# Minibinder design against a halobacterial methyltransferase

The target was an S-adenosylmethionine-dependent methyltransferase from Halobacteria.

Target sequence: MSMGSDSDSDSDTDSGSGPGTGSGSDATSDSDTTSTFQSRSGLESESAQEFYGRWARLYDLIARRTPGIARLRRRAAAACRLERGDTVVEMGCGTGANLPYLREQVGPEGTVIGVDFTRPVLERARAMVADRGYENVHVVRGDATEPPFAAVADGAAGTETGDDKDADEADIDALLATFVVGMLDDPVGAVDDWCDLVGPGGHVVLANAARCDDNRWYSFLVNAVFRAIVVLSTPPTTKLRYESEPHLRLDERIDAAHTRLRENSRAVADETHVFGVVRLTGGELPTDTK

Starting binder sequence: MEIEFPENEEGKKFVAELGKYMVDLLEVSGINVEEAVKKAVDIDPSLLKFDKEDYEKMKEELRKLIEKYKDDPELKKGLEIFLKAVEELEKEAQ

All structures and outcomes below were predicted computationally, and none has been tested experimentally.

1. I3L+Y21F+L47F was a poorer predicted binder than the starting design. In the binder's first helix, F21 stayed against target L61, R65, T66 and P67 and added I62, but lost I229 and the tyrosine's hydrogen bond to T66. In the binder's loops, L3 still met target W217, while F47 touched target A224 as well as F220. No single substitution could be blamed.

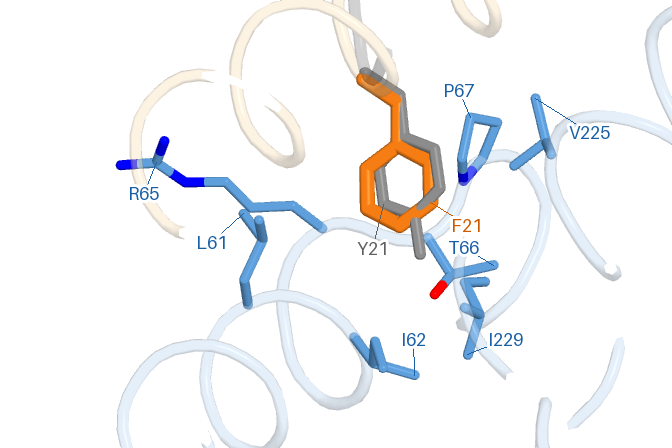
Y21F beside target L61, R65, T66 and P67, with the old side chain gray, the new one orange and target residues blue. Dashes in these pictures mark polar contacts in a single prediction; some don't hold up in repeat predictions, and the text doesn't count them.

2. Y21F+L47F also underperformed the starting design in silico. Binder F21 again lacked the hydrogen bond, and F47 left target F220 for A224. The binder shifted, taking its E61 and L65 off target W217. The pair was therefore unfavorable without I3L, perhaps because a ring at position 47 fitted poorly.

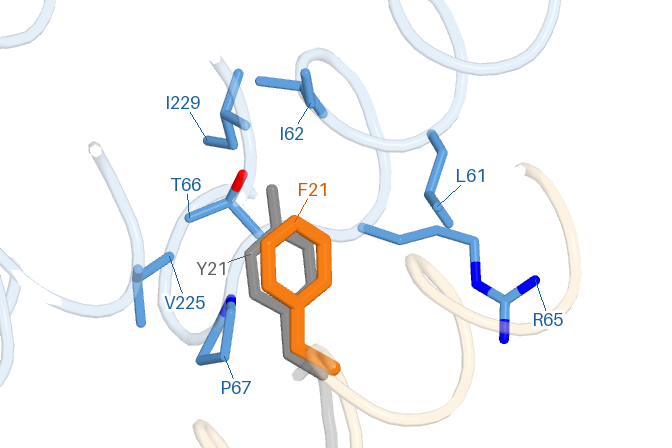
Y21F with target L61, I62, T66 and I229.

3. With Y21F+I43E+L75K, predicted affinity rose, and this mutant became the best design so far. In the second helix, position 43 traded a nonpolar contact with target V231 for a backbone hydrogen bond to H247. Binder F14 gained target F226, while K75 in the fourth helix made no lasting contact. The hydrogen bond to target T66 was evidently dispensable here, which cast suspicion on L47F in the earlier mutants. All three substitutions were carried forward.

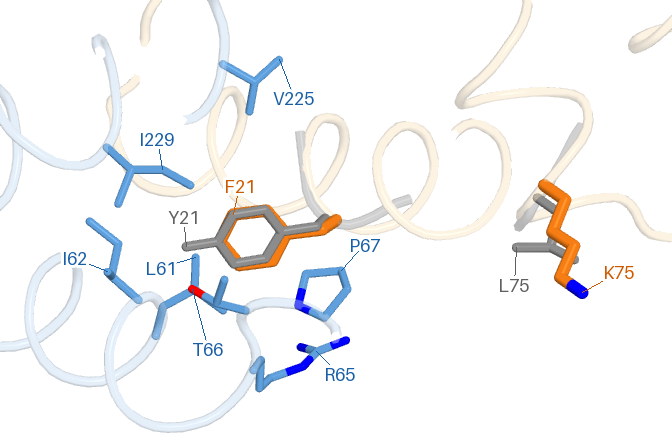
Y21F and L75K, shown with target I62, R65, P67 and I229.

4. V15I+F82W was strongly disfavored by the calculation relative to the best design so far. Both larger side chains kept their target partners: Y218 for I15, and L221 and V225 for W82. However, binder F14 and L18 lost target F226, and binder P6 lost R216. Extra bulk may have pushed neighboring residues away from the surface.

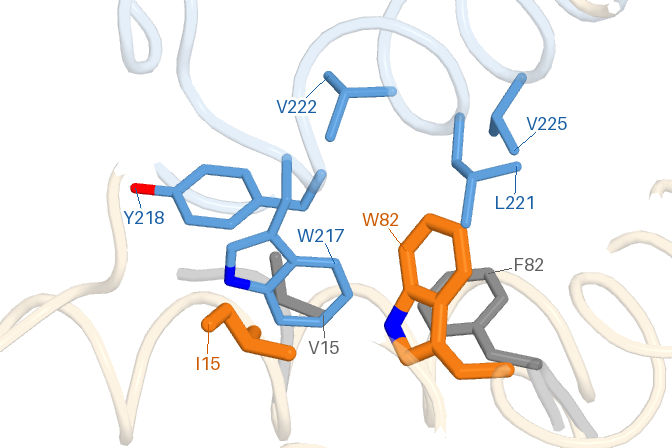
V15I and F82W near target Y218, L221 and V225.

5. Predicted affinity fell steeply with V28R+L62N, and the binder could not be placed reliably. Previously, V28 had rested on target L58 and L61, and L62 in the third helix on target W217. Charged or polar replacements probably suited these hydrophobic patches badly.

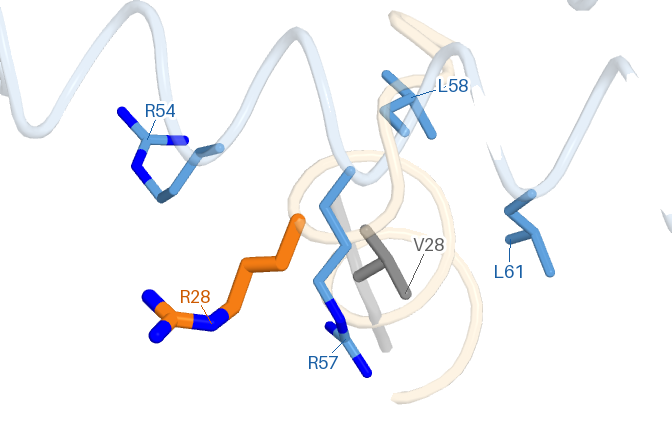
V28R, overlaid on the earlier design's pose, with target R54, R57, L58 and L61.

6. F21E+L62Y made a far poorer predicted binder. E21 left the ring's site around target I62, P67 and I229 and formed a salt bridge with R57, while position 62 moved from target W217 to L221. In the altered pose, binder E4 lost its backbone hydrogen bonds to target N215 and W217. The new charge pair apparently could not offset these losses.

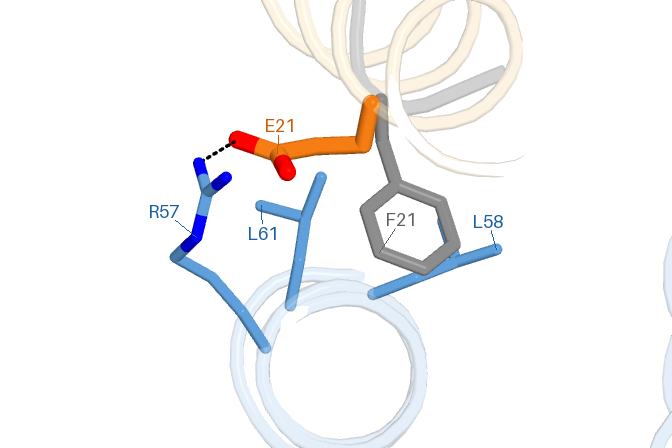
F21E near target R57, L58 and L61, with the old binder overlaid on the new pose.

7. For E2Q+F14I+D24K, predicted affinity decreased sharply. F14 in the first helix had spanned target P67, V222, F226, V274 and F275, whereas isoleucine reached only F275. D24K replaced a salt bridge to target R65 with a nearby like charge, and position 2 only grazed target N215 either way. The binder moved, plausibly through both lost packing and repulsion.

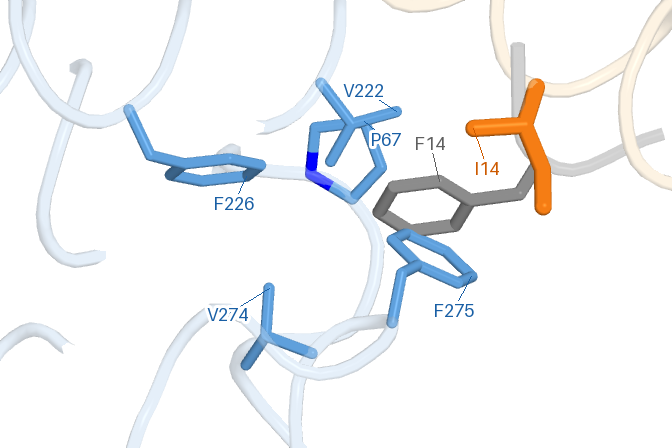
F14I among target P67, V222, F226, V274 and F275.

8. M22Q+K68E underperformed by a wide margin in silico and gave no dependable binding arrangement. M22 had lain against target V225, while K68 had no persistent target contact. A polar amide facing valine was the likelier cause, although the charge reversal could have affected the binder's own fold.

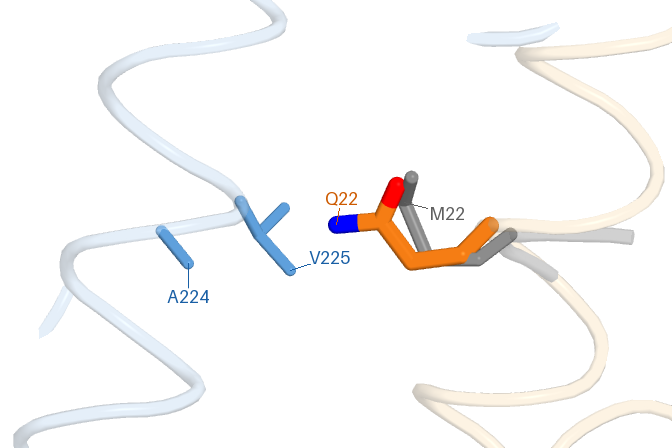
M22Q beside target A224 and V225.

9. The calculation heavily disfavored V15A+E61Q. In the third helix, Q61 preserved the contact with target W217, but A15 scarcely reached target Y218. Binder F14 and L18 also lost target F226, as in mutant 4. This suggested that valine's size helped seat the first helix, though neither replacement was tested alone.

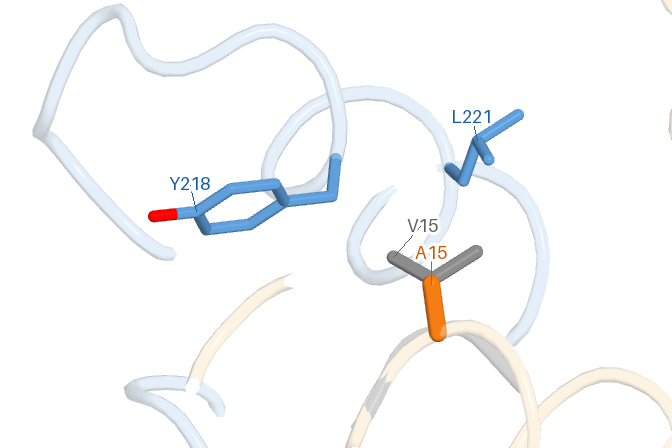
V15A with target Y218 and L221.

10. F14E+L25M brought a large fall in predicted affinity. E14 formed a salt bridge with target R216 but kept only F275 of its hydrophobic partners. Position 25 exchanged target L58 and L232 for F226 and I229. The binder was displaced, and its E4 lost the backbone bond to target W217. As in mutant 6, a salt bridge seemed a poor trade for aromatic packing.

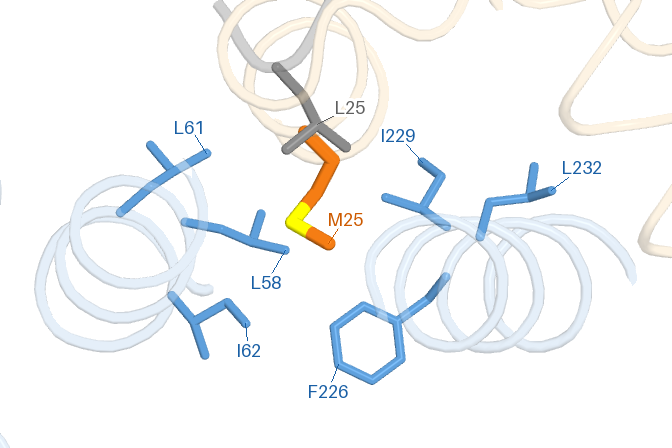
L25M among target L58, I62, F226, I229 and L232.

11. E4Q+E43M was a much poorer predicted binder. Q4 retained the main-chain hydrogen bonds to target N215 and W217, which pointed to position 43 as the likelier cause. There, methionine gave up the bond to target H247 and settled against R227, V230 and V231. Binder F14 and L18 again lost target F226.

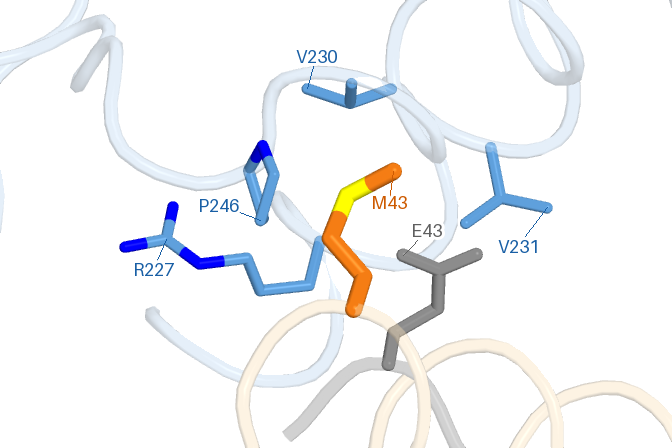
E43M near target R227, V230, V231 and P246.

12. Predicted affinity increased with N8D+E43K, and both substitutions were kept in the new best design so far. In the N-terminal loop, D8 preserved a hydrogen bond to target Y218 and added a salt bridge to R216. K43 hydrogen-bonded to the backbone of target R241 and E243, touched P246, and paired its own backbone with that of E245. Lysine's long reach and terminal amine suit exposed carbonyls. Binder D44 also regained its original salt bridge to target R227. Either substitution, or both, could have supplied the gain.

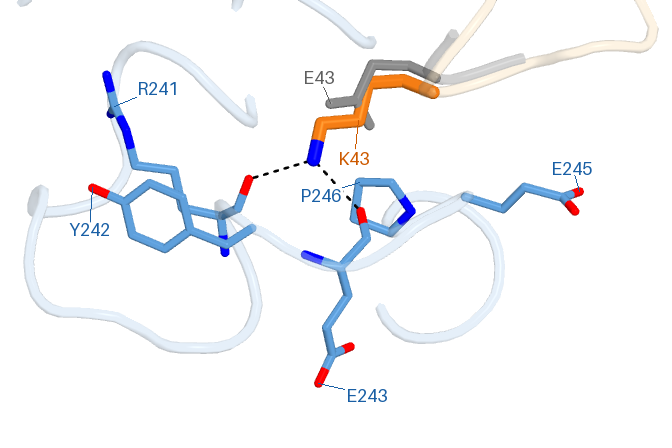
E43K beside target R241, E243, E245 and P246.

13. E4F+F14V+K43Y underperformed the best design so far in silico. F4 kept its backbone bonds, but V14 held only target F275. Y43 abandoned lysine's hydrogen bonds for target R227, V230 and V231, the patch methionine had occupied. The pose changed, and binder D24 lost its salt bridge to target R65. Positions 14 and 43 were the probable causes.

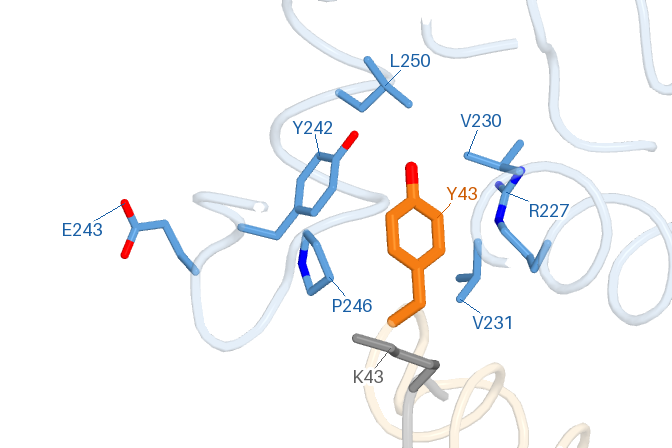
K43Y with target R227, V230, V231, E243 and P246.

14. With M22W+F82W, predicted affinity decreased greatly, and no trustworthy pose emerged. Binder M22 and F82 had both touched target V225, with F82 also reaching L221 from the fourth helix. Two tryptophans may have overfilled this shared space.

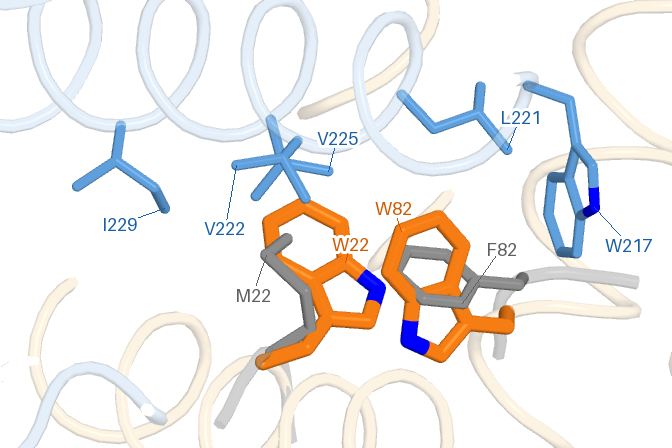
M22W and F82W near target L221, V222 and V225.

15. F21D+M22R was strongly disfavored by the calculation, and the binder's placement was uncertain. Its F21 had covered target residues including L61, I62 and I229, and its M22 had met V225. Burying two charges against these nonpolar side chains would probably be costly.

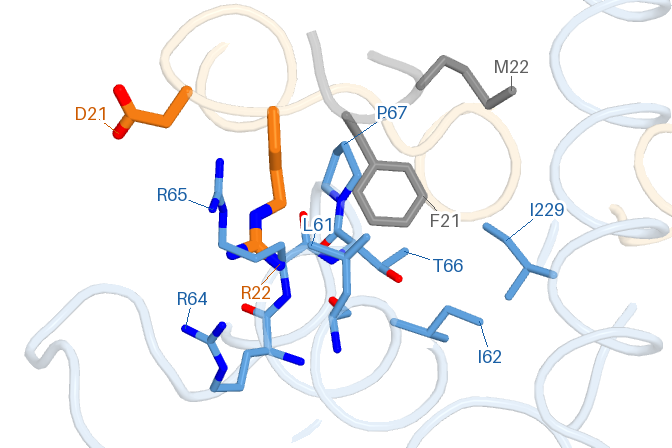
F21D and M22R, overlaid on the earlier design's pose, with target L61, I62, R65 and I229.

Mutant 12 was the best design overall and a far better predicted binder than the start, with a confidently modelled interface. Relative to the starting sequence, it carried N8D+Y21F+I43K+L75K.

Final binder sequence: MEIEFPEDEEGKKFVAELGKFMVDLLEVSGINVEEAVKKAVDKDPSLLKFDKEDYEKMKEELRKLIEKYKDDPEKKKGLEIFLKAVEELEKEAQ

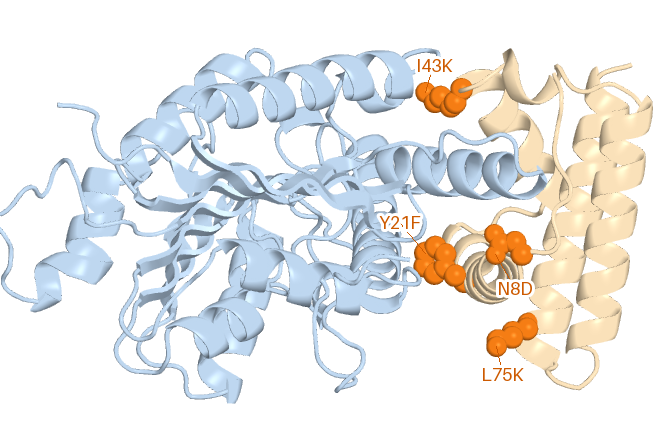
The final complex, with the target pale blue, the binder pale orange and the side chains of N8D, Y21F, I43K and L75K as orange spheres.

The predictions favored a closely fitted hydrophobic face on the binder's first helix. Aromatic F14 and F21 each spanned several target residues, supported by medium-sized nonpolar side chains at V15, L18, M22, L25 and V28. Binder F82 covered target L221 and V225, while binder I3, F5 and the third helix, including L62, surrounded target W217.

Around this core, the calculation favored specific polar contacts: binder D8, D24 and D44 paired with target R216, R65 and R227, respectively, and binder K43 bonded to the target backbone between R241 and E245. Binder position 4 held target N215 and W217 through its main chain with every side chain tried there.

Mutants were disfavored when they put polar or charged groups into the hydrophobic face, shrank F14, resized V15, enlarged positions 22, 47 or 82, placed lysine opposite target R65, or put methionine or tyrosine at position 43. Because every mutant combined substitutions, these preferences for individual positions remained inferences.